# Mutating a nanobody against a ribosomal protein acetyltransferase

The target is [ribosomal protein bS18]-alanine N-acetyltransferase from *Wolinella succinogenes*.

Target sequence: MPALERLEQESFSASDYPLSRANFLYHIKRENPLFLAYEEGWVLGYALGLLRPKSLRLYSLAVGIEYRHQGVGKRLLEGVMEEAMRLGKKEVTLEVRESNQRARILYEKAGFELWKRLEGYYPDGEAGVRLRKALS

Starting nanobody (numbered sequentially, without an antibody scheme): EVQLLESGGGLVQPGGSLRLSCAASGRISSFIATAWFRQAPGKERELVSEIFINDSTNYADSVKGRFTISRDNSKNTLYLQMNSLKPEDTAVYYCNAILAVDGELYRYWGQGTLVTVSS

Every structure and outcome here is a computed prediction, not a laboratory measurement.

## Round 1: F31I

Carrying F31I, the binder is predicted to interact more weakly with the target than the starting design does. Phe31, in CDR1, has no lasting target contact, yet with isoleucine there the model cannot place the binder reliably. The contacts do not explain this, and Phe31 stays.

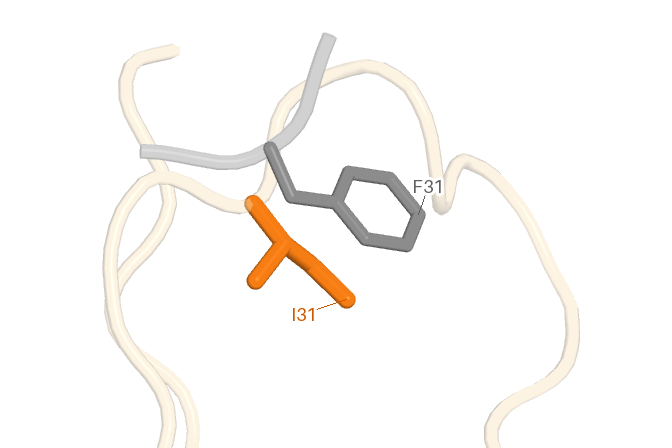
F31I with no target residue close enough to draw; close-ups show the old side chain in gray, the new one in orange and target residues in blue. Only one of the repeated predictions is pictured each time, with dashes for its possible hydrogen bonds; the text counts only contacts that most of the models share.

## Round 2: E104L and R107P

Once E104L and R107P are in the sequence, affinity is expected to be lower. In CDR3, Glu104 touches target Ile65 and forms a salt bridge with Arg68; leucine touches both but cannot pair with the charge. The binder's Arg107 lies against target Trp42 and hydrogen-bonds to the Val43 backbone, whereas proline finds no regular partner.

The binder shifts, gaining contacts through Phe37 and Leu105 and losing that of Ile98 with target Val43. The lost polar interactions may outweigh the gains, but the two mutations cannot be separated. Neither is kept.

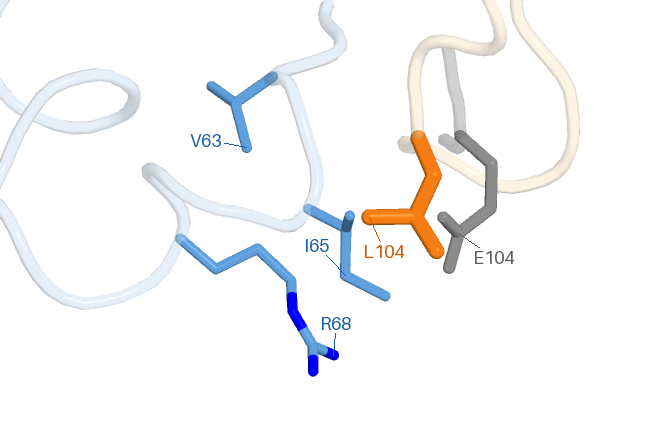
E104L with target Val63, Ile65 and Arg68.

## Round 3: A97E and Y106N

Per the model, A97E with Y106N probably impairs recognition of the target severely. Before mutation, CDR3 Ala97 makes no consistent contact and Tyr106 rests against target Glu8; afterwards, no dependable binding arrangement emerges. A new charge at the base of the loop or the loss of the aromatic ring could be responsible. Both mutations are dropped.

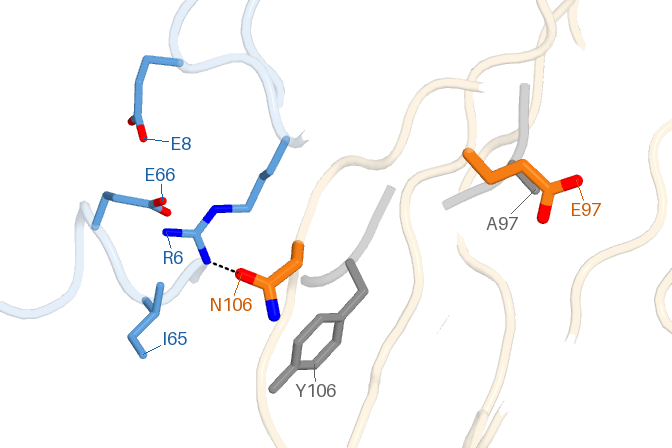
Y106N and A97E with target Arg6, Glu8, Ile65 and Glu66.

## Round 4: I53Y and D102F

The variant with I53Y and D102F should, by prediction, bind far less tightly than the best design so far. Ile53 in CDR2 contacts target Leu48, while Asp102 in CDR3 has no stable partner. With bulky rings at both sites, the position of the binder becomes uncertain. Tyrosine may crowd the aliphatic contact, though phenylalanine could equally be the cause. The pair is discarded.

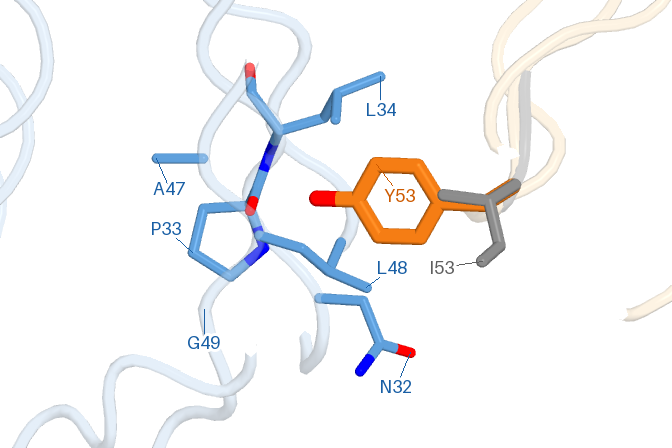
I53Y, laid onto the earlier design's pose, with target Asn32, Pro33, Leu34, Ala47, Leu48 and Gly49.

## Round 5: Y106F and Y108G

Carrying Y106F and Y108G, the binder forms a much weaker predicted interaction than the best design so far. In CDR3, Tyr106 touches target Glu8 and Tyr108 has no persistent contact; the variant yields no trustworthy complex. Phenylalanine removes only a hydroxyl, whereas glycine removes a whole side chain and may loosen the loop, but neither is tested alone. The starting design remains the best so far.

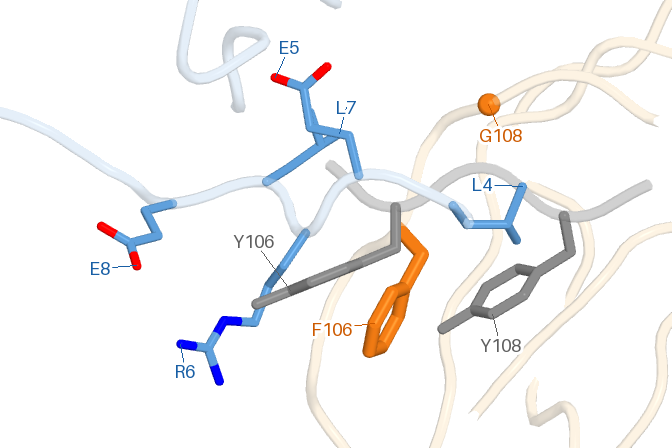
Y106F and Y108G with target Leu4, Glu5, Arg6, Leu7 and Glu8.

## Round 6: T57I and G103I

Once T57I and G103I are in the sequence, predicted affinity is higher. CDR2 position 57 makes no sustained contact as either residue. In CDR3, Gly103 only grazes the target strand from Leu61 to Val63. Ile103 forms a backbone-to-backbone hydrogen bond with Val63 and sits against Arg102 and Ala103 of a target helix.

The binder moves, its Asp102 hydrogen-bonds to target Asn100, and its Glu104 adds a contact and salt bridge with target Arg102. A β-branched residue favors an extended backbone, which may suit pairing with the strand. The contacts point toward Ile103, although its effect is not isolated. Both mutations are carried forward.

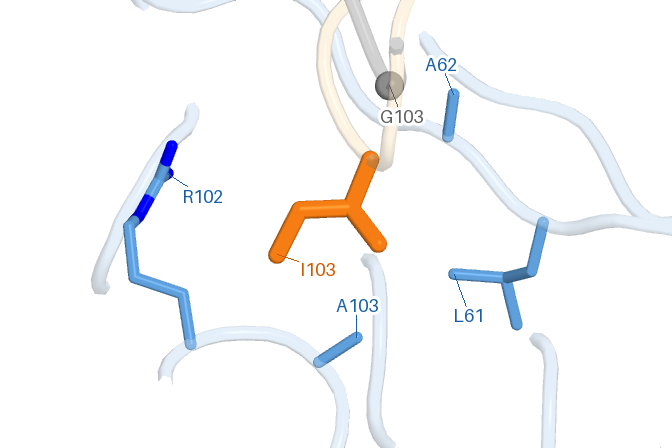
G103I with target Leu61, Ala62, Arg102 and Ala103.

## Round 7: E104D

Per the model, E104D probably enhances recognition of the target. Aspartate keeps this CDR3 position's contact with target Ile65 and its salt bridges with Arg68 and Arg102, giving up only the packing against Arg102. The shorter side chain may hold its charge between the arginines with less loss of flexibility. Asp104 joins the best design so far.

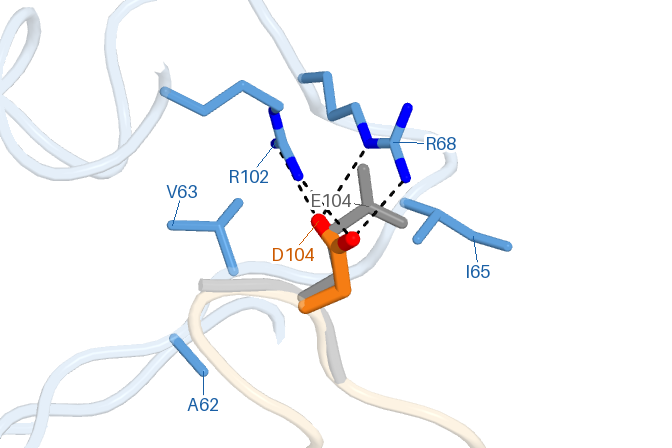
E104D with target Ala62, Val63, Ile65, Arg68 and Arg102.

## Round 8: S56Y and I103V

The variant with S56Y and I103V is expected to bind far less tightly than the best design so far. CDR2 position 56 touches target His27 as either serine or tyrosine. The binder's Val103 keeps the backbone bond to target Val63 and the contact with Ala103, but exchanges Arg102 for Leu106. A salt bridge from binder Arg107 to target Glu66 also disappears. These modest changes do not readily explain so large a drop, and neither mutation is retained.

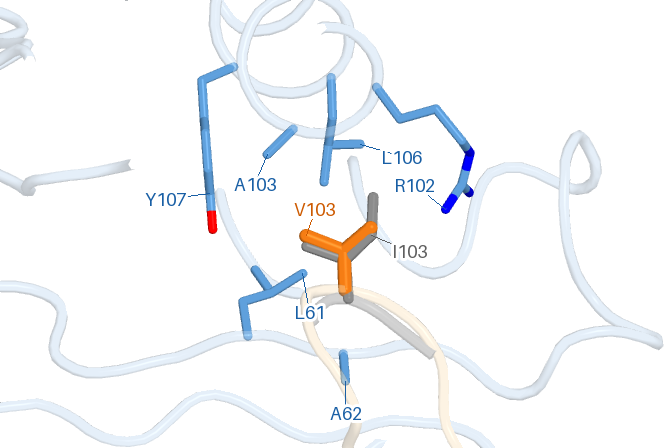
I103V with target Leu61, Ala62, Arg102, Ala103, Leu106 and Tyr107.

## Round 9: I98L

Carrying I98L, the binder forms a stronger modelled interaction than the best design so far. Both isomers at this CDR3 position contact Val43 on a target strand. Binder Leu105 loses its contact with target Gly64, and binder Arg107 its salt bridge with Glu66, so added contacts do not explain the gain. Leucine's branching may simply fit the valine better. The mutation is kept.

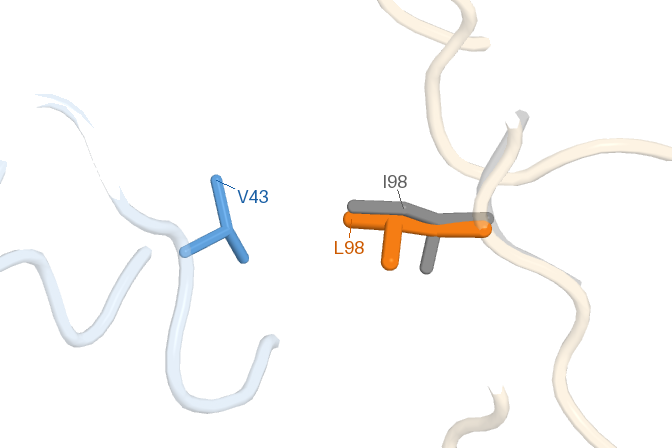
I98L with target Val43.

## Round 10: F52Y and R107P

Once F52Y and R107P are in the sequence, computed affinity is higher. In CDR2, Tyr52 keeps the phenylalanine's contacts with target Leu34 and Leu36 but not with His27. Pro107 gives up the arginine's interactions with target Trp42 and Val43 and settles against Ile65. Binder Glu50 also loses its hydrogen bond to target Tyr38.

Proline may stiffen CDR3 while offering a nonpolar surface. It had no such contact in round 2, where the accompanying mutation and background differed, so any benefit may depend on context. Credit cannot be divided, and both mutations are carried forward.

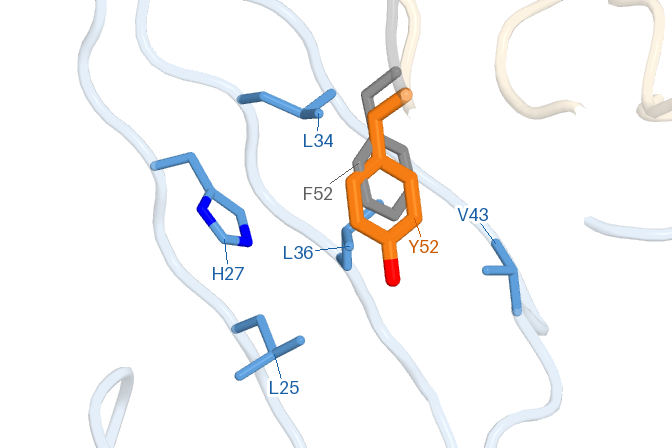
F52Y with target Leu25, His27, Leu34, Leu36 and Val43.

## Round 11: A100S

Per the model, A100S probably impairs recognition of the target. Ala100 in CDR3 rests on target Tyr46. Serine keeps that contact and adds a hydrogen bond to it, while binder Pro107 loses touch with target Ile65. The new bond may not repay the cost of removing water from the hydroxyl. Ala100 stays.

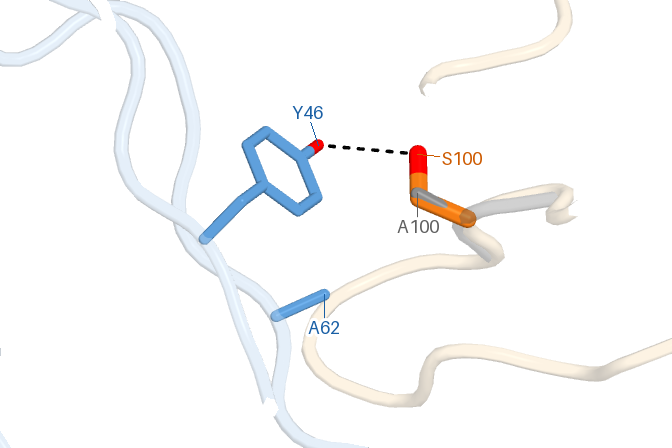
A100S with target Tyr46 and Ala62.

## Round 12: Y52E

The Y52E variant should bind far less tightly than the best design so far, according to the prediction. Tyr52 covers target Leu34 and Leu36, and with glutamate the model finds no convincing placement for the binder. This hydrophobic strand surface probably accommodates an aromatic ring much better than a charge. Tyr52 is retained.

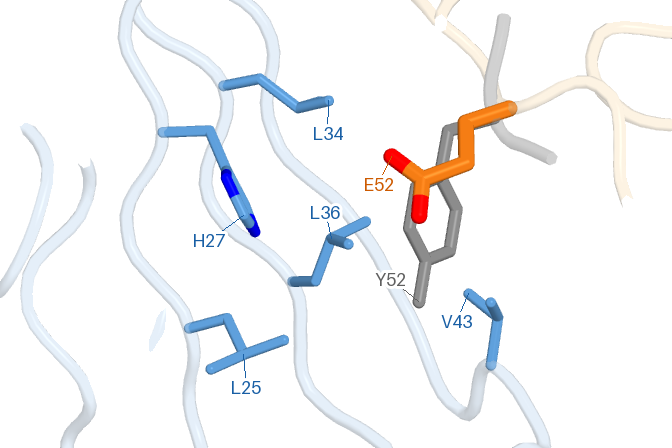
Y52E with target Leu25, His27, Leu34, Leu36 and Val43.

## Round 13: A100L

Carrying A100L, the binder is predicted to interact much more weakly than the best design so far. Where alanine sits against target Tyr46, leucine leaves the complex poorly defined. Together with the serine result, this suggests a tight site suited to a small, nonpolar group. The mutation is dropped.

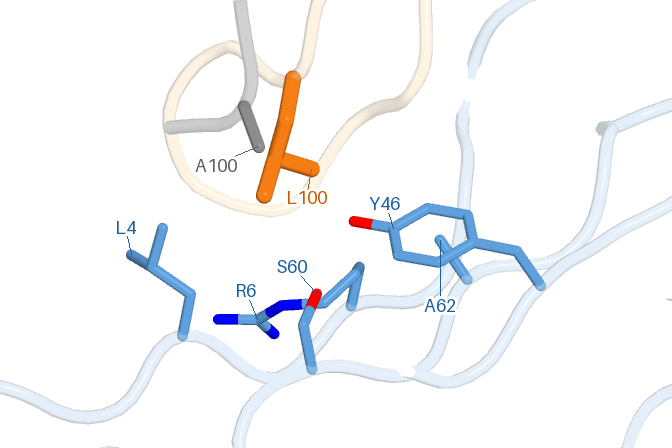
A100L with target Leu4, Arg6, Tyr46, Ser60 and Ala62.

## Round 14: E50Y and A100S

Once E50Y and A100S are in the sequence, affinity is expected to be lower. Glu50 in CDR2 only brushes target Gly41 and Val43, whereas tyrosine makes a firm contact with Val43. Ser100 again touches and hydrogen-bonds to target Tyr46. Since A100S is unfavorable alone, the result shows only that Tyr50 does not rescue it. Neither is kept.

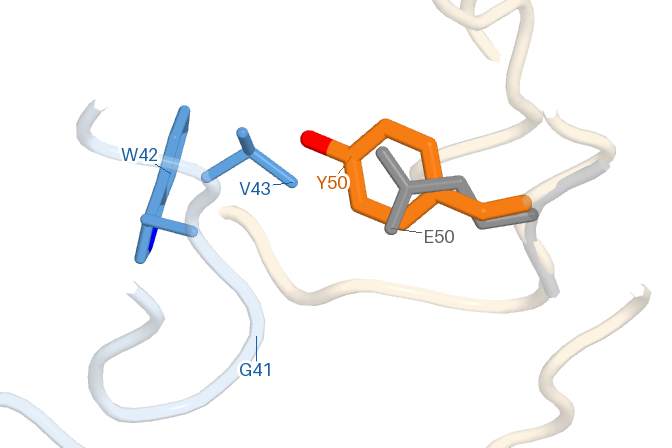
E50Y with target Gly41, Trp42 and Val43.

## Round 15: T34L and A100S

Per the model, T34L with A100S probably weakens recognition of the target. Binder position 34, in CDR1, has no regular target contact as threonine or leucine. Ser100 once more adds a hydrogen bond to alanine's contact with target Tyr46. The serine could account for the decline, leaving the effect of T34L unclear. Both are discarded.

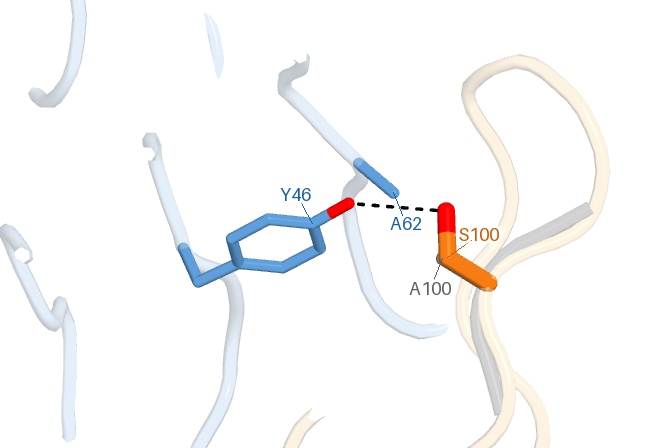
A100S with target Tyr46 and Ala62.

## The best design and what the target favors

The best design overall comes from round 10 and carries F52Y, T57I, I98L, G103I, E104D and R107P. It is predicted to bind far better than the starting nanobody, with a confidently modelled interface.

Final sequence: EVQLLESGGGLVQPGGSLRLSCAASGRISSFIATAWFRQAPGKERELVSEIYINDSINYADSVKGRFTISRDNSKNTLYLQMNSLKPEDTAVYYCNALLAVDIDLYPYWGQGTLVTVSS

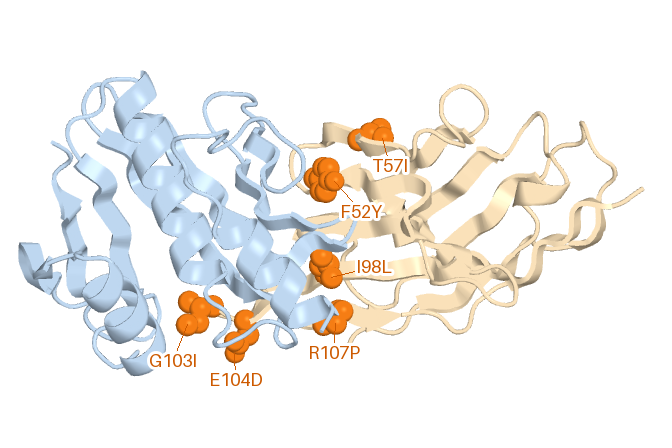
The whole final complex, with the target in pale blue, the binder in pale orange and side chains that differ from the start as orange spheres.

The predictions favor a CDR3 that pairs with the target backbone, through Ile103 with Val63 and Leu105 with Val63 and Ile65. Hydrophobic side chains suit both positions: Ile103 meets the helix at target Arg102 and Ala103, and Leu105 covers target Tyr46, Ala62 and Val63. Position 104 favors a short acid between target Arg68 and Arg102, while binder Asp102 hydrogen-bonds to target Asn100.

The remaining contacts are largely nonpolar. Favored binder residues are an aromatic at 52 over target Leu34 and Leu36, leucine at 98 against Val43, and alanine at 100, beside Ile32, against Tyr46. Binder Tyr106 and Pro107 adjoin target Ile65, and framework Phe37 and Trp109 meet target Trp42.

The predictions argue against a negative charge at binder position 52, a hydroxyl or extra bulk at 100, and isoleucine in place of Phe31. Replacing Tyr106 or removing the charge at 104 also appears risky, although that evidence comes only from paired mutations.